User: The target is the small peptidoglycan-associated lipoprotein from Bacillus.

Target sequence: MKPYLILVLVLFLLSSCSSEEKPMIQTDGVNLIFFTDDAHFEKEISYYDAILELRKTYPTLVNKMKVITPNDLDRLEEQLHVDEFPALLITNGNTIIFSVEGAAPKEEIINPVVQLLSSN

Starting binder: DEEERKRILFEAFYDARFAIFMAYLDIREEIRENGEDPDEELEELSKIYQDILSALEEFYQEVKKAQ

This is the structural model for those sequences.
């Protein structure tokens, strides 16, 4: 049995969980955006660890995080630009207020995010 | 209408990809904490995750073509 049947079932289950207003790339307030690329898996490990740790402190922020792939860039080109994958961004509206791109230790991802979010 | 249906399908695809990604991170952490052979188990998880992502991308492209 191909895993595609499982994906179809997941898609059916998730369609009942659409957002109330159905905004696309709605950026009211502070949002977290993760740019992921399967060609750079080893660089992403620190980002995975950082995202899981940030979820403990900021569960609402992480639960609404946007996950962007290279195939999505044509659709999102106008709004956001990154030079290297992986990348983690914090936006407020359409403004990037923090970014980290490329290979980075977990602490270089987490510490600036926590400092930025906790100082407000 | 057709444009609203297209938006709902795209949002469902995006939500599914996010859910799969977060499940991948949770399973990855479970393996790191409790796996008998974490390095081997993480490699297998990564292969499965990439296969699922590829399948989801193929499905998304088929939905775009049907519109």

All structures and binding outcomes here are computed predictions, not measurements.

Give me a call on A12->L: keep, cut, or indifferent?

Advisor: Indifferent; predicted binding is flat. Neither alanine nor leucine makes steady target contact from this spot on the binder's first helix, so the added bulk seems to go unused. The starting binder remains the template.

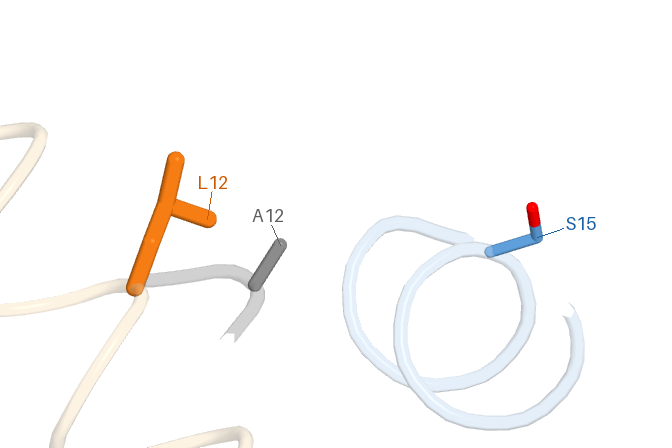
A12->L near target S15, with the old side chain gray, the new one orange and the target blue. In every panel, a dashed line is a polar contact in that particular model; a bond that most other predictions lack is treated as absent in the text.

User: Judge the F18->D mutant: does binding drop?

Advisor: No, it is predicted to hold steady, and the template stays. On helix 1, F18 rests against target N63, M65 and V67. Aspartate instead touches target K66 and hydrogen-bonds to the V67 backbone, which may offset losing the ring.

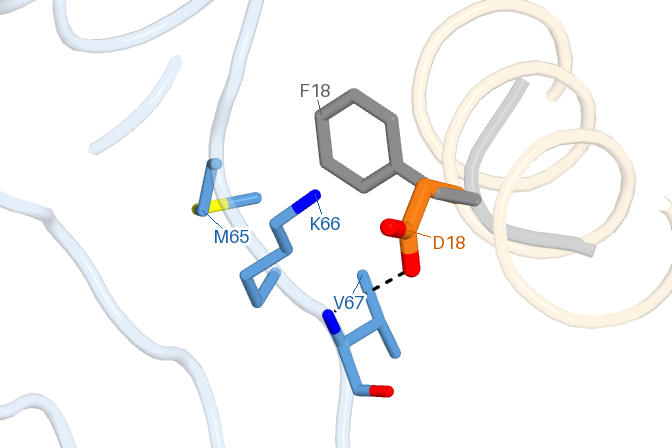
F18->D with target M65, K66 and V67, the old binder overlaid on the new pose.

User: If the binder carried S46->A, would binding get stronger?

Advisor: Yes, modelled binding strengthens, and this becomes the template. The helix 2 serine touches target F41, whereas alanine has no steady partner; meanwhile, binder F10 and Y14 reach target I25. Alanine's preference for helices may help, since its local contacts don't explain the gain.

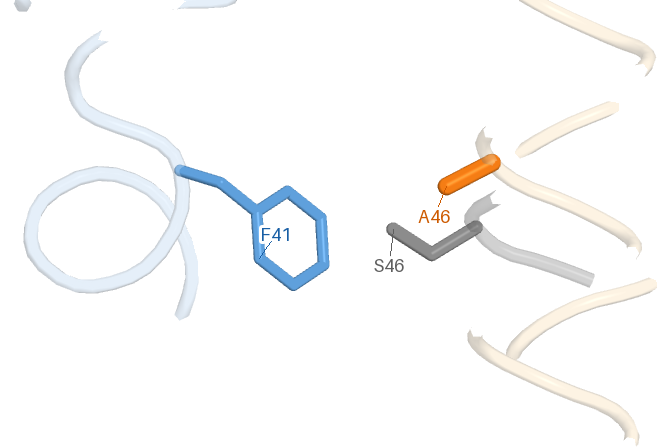
S46->A beside target F41.

User: Keep, cut, or indifferent on F21->D?

Advisor: Cut; predicted binding worsens sharply. F21 extends from helix 1 into a hydrophobic patch formed by target F34, Y48, I51, M65 and V67. The mutant cannot be placed reliably, probably because a charge is costly to bury there.

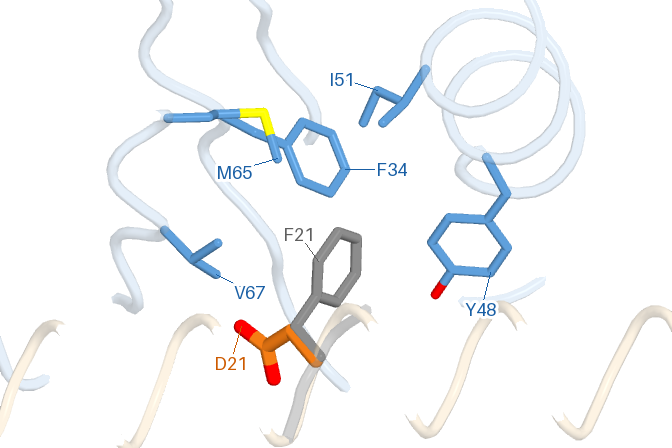
F21->D overlaid on the earlier pose, among target F34, Y48, I51, M65 and V67.

User: Does binding drop with F18->A?

Advisor: No, computed binding holds, leaving the template unchanged. Here F18 lies against target V62, N63 and M65, while alanine only grazes M65 and V67. With both aspartate and alanine tolerated, this ring looks dispensable.

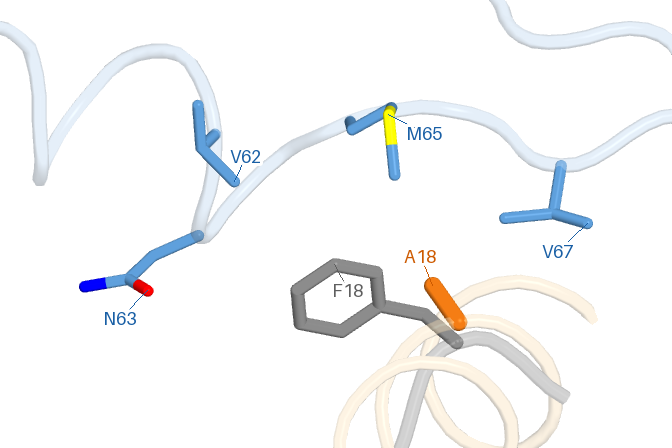
F18->A with target V62, N63, M65 and V67.

User: Would D26->Y strengthen binding?

Advisor: No, it is predicted to weaken greatly. D26, on helix 1, forms a salt bridge with target R55. A bulky, neutral tyrosine cannot supply that charge pairing, and no dependable binding arrangement emerges.

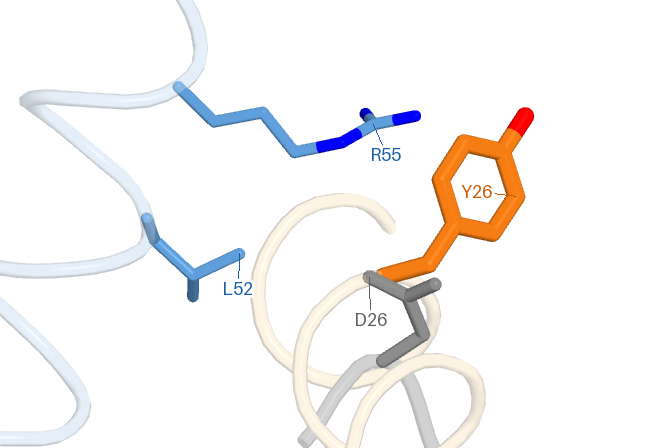
D26->Y beside target L52 and R55.

User: What's your call on Q50->P?

Advisor: Cut; modelled binding is far worse. Q50 leans on target D38 from helix 2, and with proline the binder's placement becomes uncertain. Proline lacks the backbone NH that a helix relies on, so the damage is probably structural.

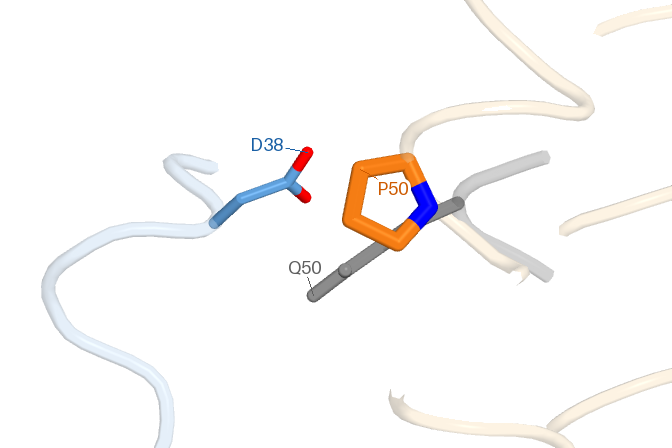
Q50->P overlaid on the earlier pose, beside target D38.

User: Judge D26->M: does binding drop?

Advisor: Yes, predicted binding drops steeply. The salt bridge to target R55 goes, the binder shifts, and methionine meets target F12 instead. Binder F10 and Y14 also leave target I25. As with tyrosine, hydrophobic bulk seems a poor replacement for the acid.

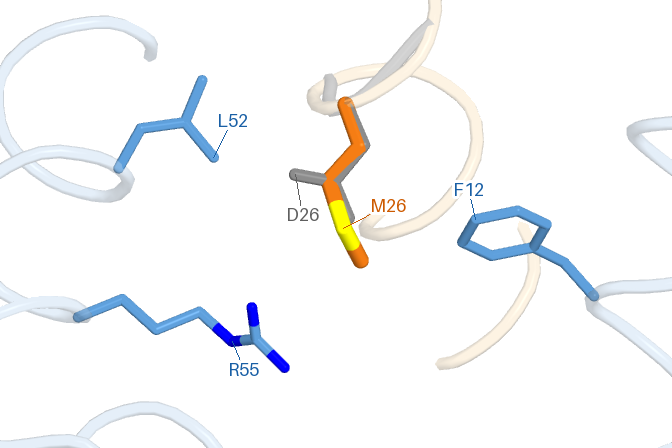
D26->M with target F12, L52 and R55, the old binder overlaid on the new pose.

User: If the binder carried F10->A, would it bind more strongly?

Advisor: No, computed binding weakens. F10, early in helix 1, contacts target M24 and I25, while alanine holds neither. The binder repositions, with its F21 losing target I51 and M65 and its E57 losing a salt bridge to target R75. The ring may help seat this template.

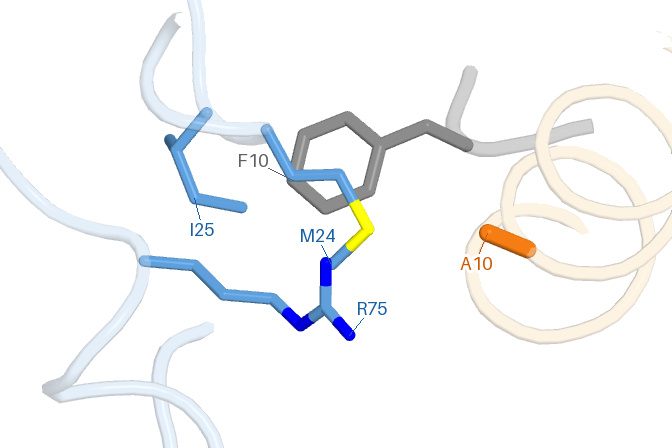
F10->A with target M24, I25 and R75.

User: Give me a call on R28->Y.

Advisor: Keep; predicted binding improves, making this the template. The helix 1 arginine rests on target Y48. Tyrosine covers target Y48, D49 and L52 and hydrogen-bonds to D49, so a ring with a polar tip appears to suit this mixed surface. The binder also shifts: its Y24 gains a hydrogen bond to target Y48, while its F10 and Y14 leave target I25.

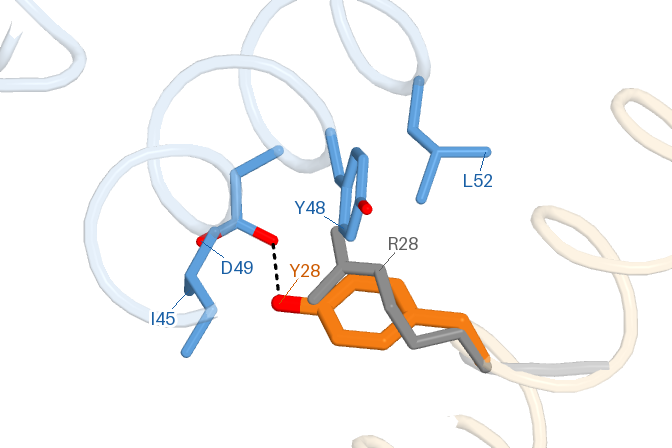
R28->Y with target I45, Y48, D49 and L52, the old binder overlaid on the new pose.

User: Does the D26->E mutant lose binding strength?

Advisor: Yes, modelled binding drops. Glutamate preserves the salt bridge with target R55, but binder Y14 loses its hydrogen bond to the target V67 backbone, and binder F18 loses that same partner. Taken with tyrosine and methionine, this suggests that position 26 needs both negative charge and a short reach.

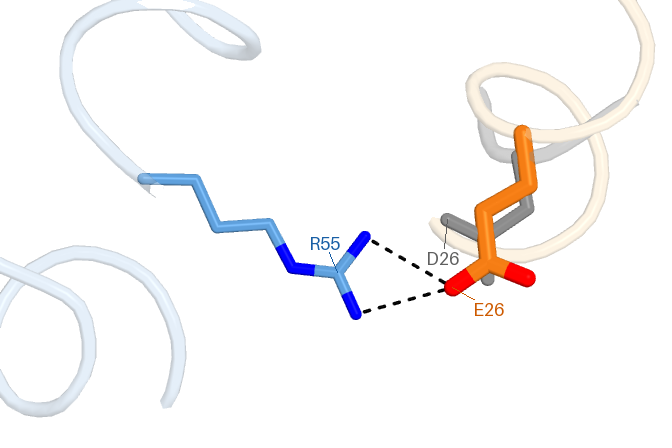
D26->E beside target R55.

User: Would binding get stronger with Y24->F?

Advisor: Yes, it is predicted to, and the template takes this substitution. On helix 1, Y24 touches and hydrogen-bonds to target Y48. Phenylalanine gives up the bond but contacts both Y48 and F41 of the target. Binder Y28 and L42 also reach target F41, and binder F21 gains target Y48. Removing the hydroxyl plausibly allows a snugger hydrophobic cluster.

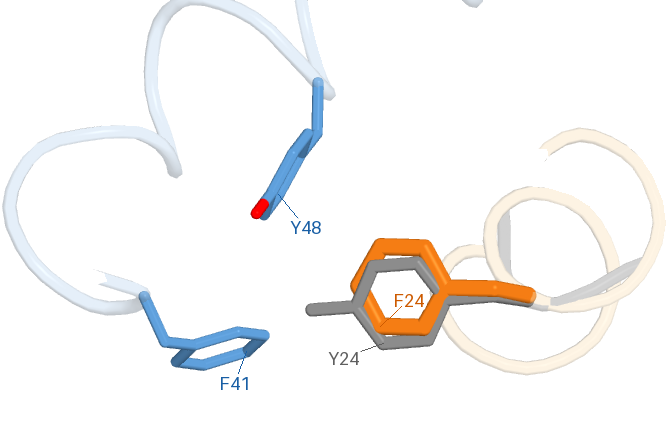
Y24->F with target F41 and Y48.

User: Keep, cut, or indifferent on M22->E?

Advisor: Cut; computed binding worsens. M22, on helix 1, lies against target R55. Glutamate forms no salt bridge with that arginine and merely brushes target N63. Hydrogen bonds from binder Y14 and R17 to target M65 and T69, respectively, also disappear. Nonpolar packing seems more useful here than another acid.

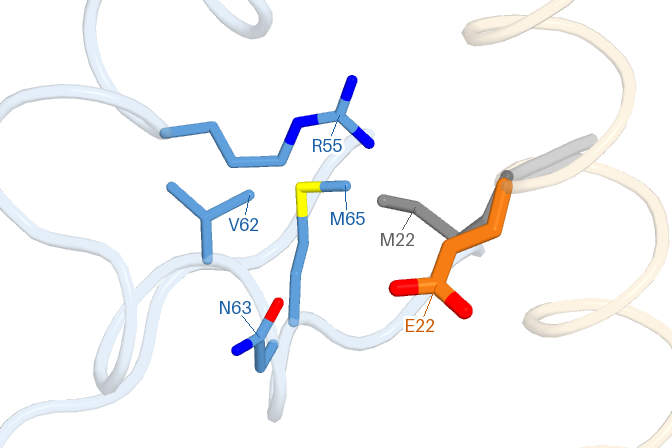
M22->E with target R55, V62, N63 and M65.

User: Judge L56->H: does binding drop?

Advisor: Yes, it is expected to drop. Neither residue steadily contacts the target from this helix 2 position, so the cause is probably indirect. The more polar histidine may disturb packing between the binder's helices. Binder E57 loses its salt bridge to target R75, and binder Y14 its hydrogen bond to the target M65 backbone.

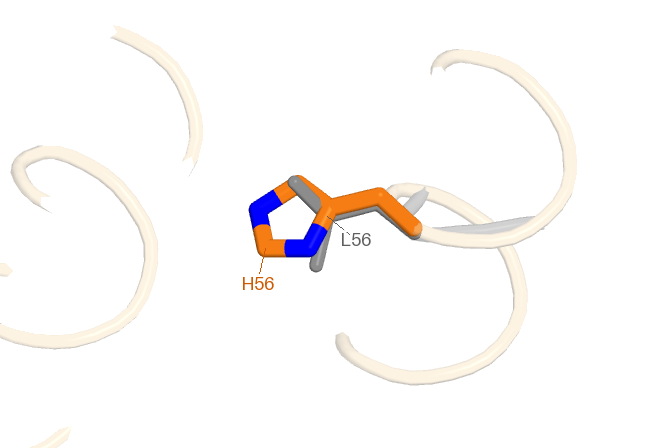
L56->H, the old binder overlaid on the new pose, with no target residue near enough to draw.

User: If the binder carried Y49->R, would binding strengthen?

Advisor: No, predicted binding becomes much weaker. Y49, on helix 2, sits against target D38. Arginine instead hydrogen-bonds to target T36 and Y48, and the binder moves, parting its L53 from target D38 and its M22 from target R55. The new bonds apparently cannot repay the lost packing.

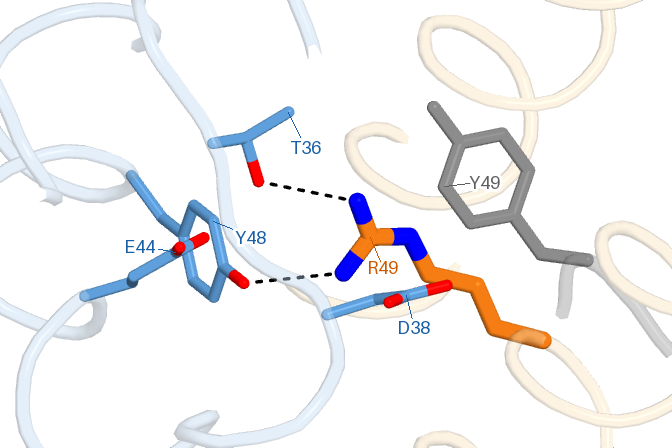
Y49->R with target T36, D38, E44 and Y48.

User: What's your call on F21->D in the current template?

Advisor: Cut; modelled binding worsens. F21 nestles among target F34, Y48, M65 and V67, of which aspartate retains only V67. The binder shifts, and its Y14 loses hydrogen bonds to the target backbone at M65 and V67. The penalty is milder than before, but the patch again appears to prefer a hydrophobic ring.

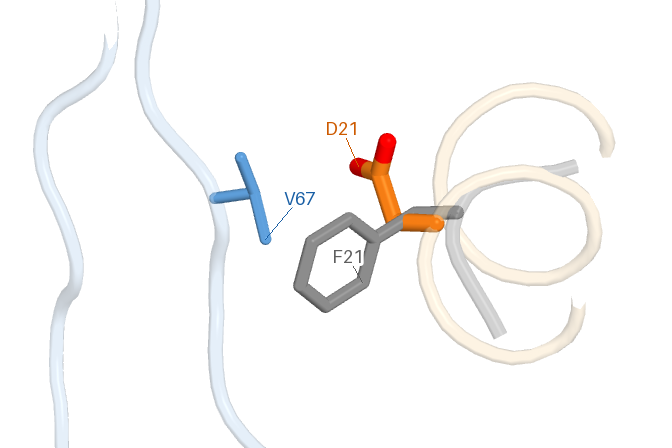
F21->D beside target V67, the old binder overlaid on the new pose.

User: Which design comes out best, and what does this target want?

Advisor: The best carries Y24->F/R28->Y/S46->A and is predicted to bind far better than the start, with a confidently modelled interface.

Final binder: DEEERKRILFEAFYDARFAIFMAFLDIYEEIRENGEDPDEELEELAKIYQDILSALEEFYQEVKKAQ

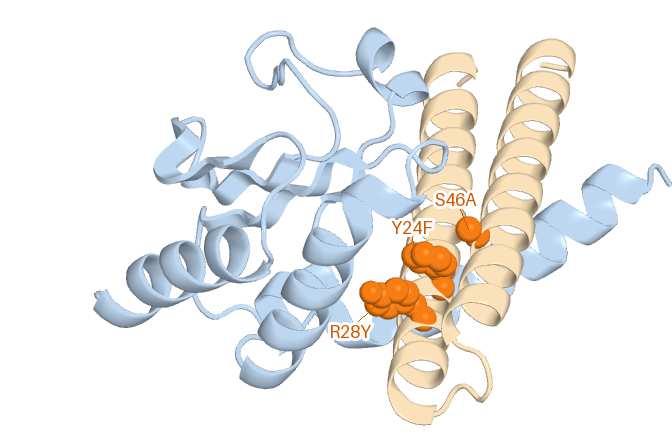
The final complex, with the target pale blue, the binder pale orange and the changed side chains as orange spheres.

The predictions favor an aromatic face on binder helix 1: F21 in the target's F34, Y48, M65 and V67 patch, F24 against target F41 and Y48, and Y28 combining packing with a hydrogen bond to target D49. At target R55, they favor the binder's short, acidic D26 alongside nonpolar M22. Binder F10 does better than alanine, while positions 12 and 18 tolerate the substitutions tried.

On binder helix 2, they favor alanine at 46, tyrosine at 49 against target D38, and leucine at 56, probably for internal support. They argue against acids at binder positions 21 and 22, longer or neutral side chains at 26, arginine at 49, proline at 50 and histidine at 56.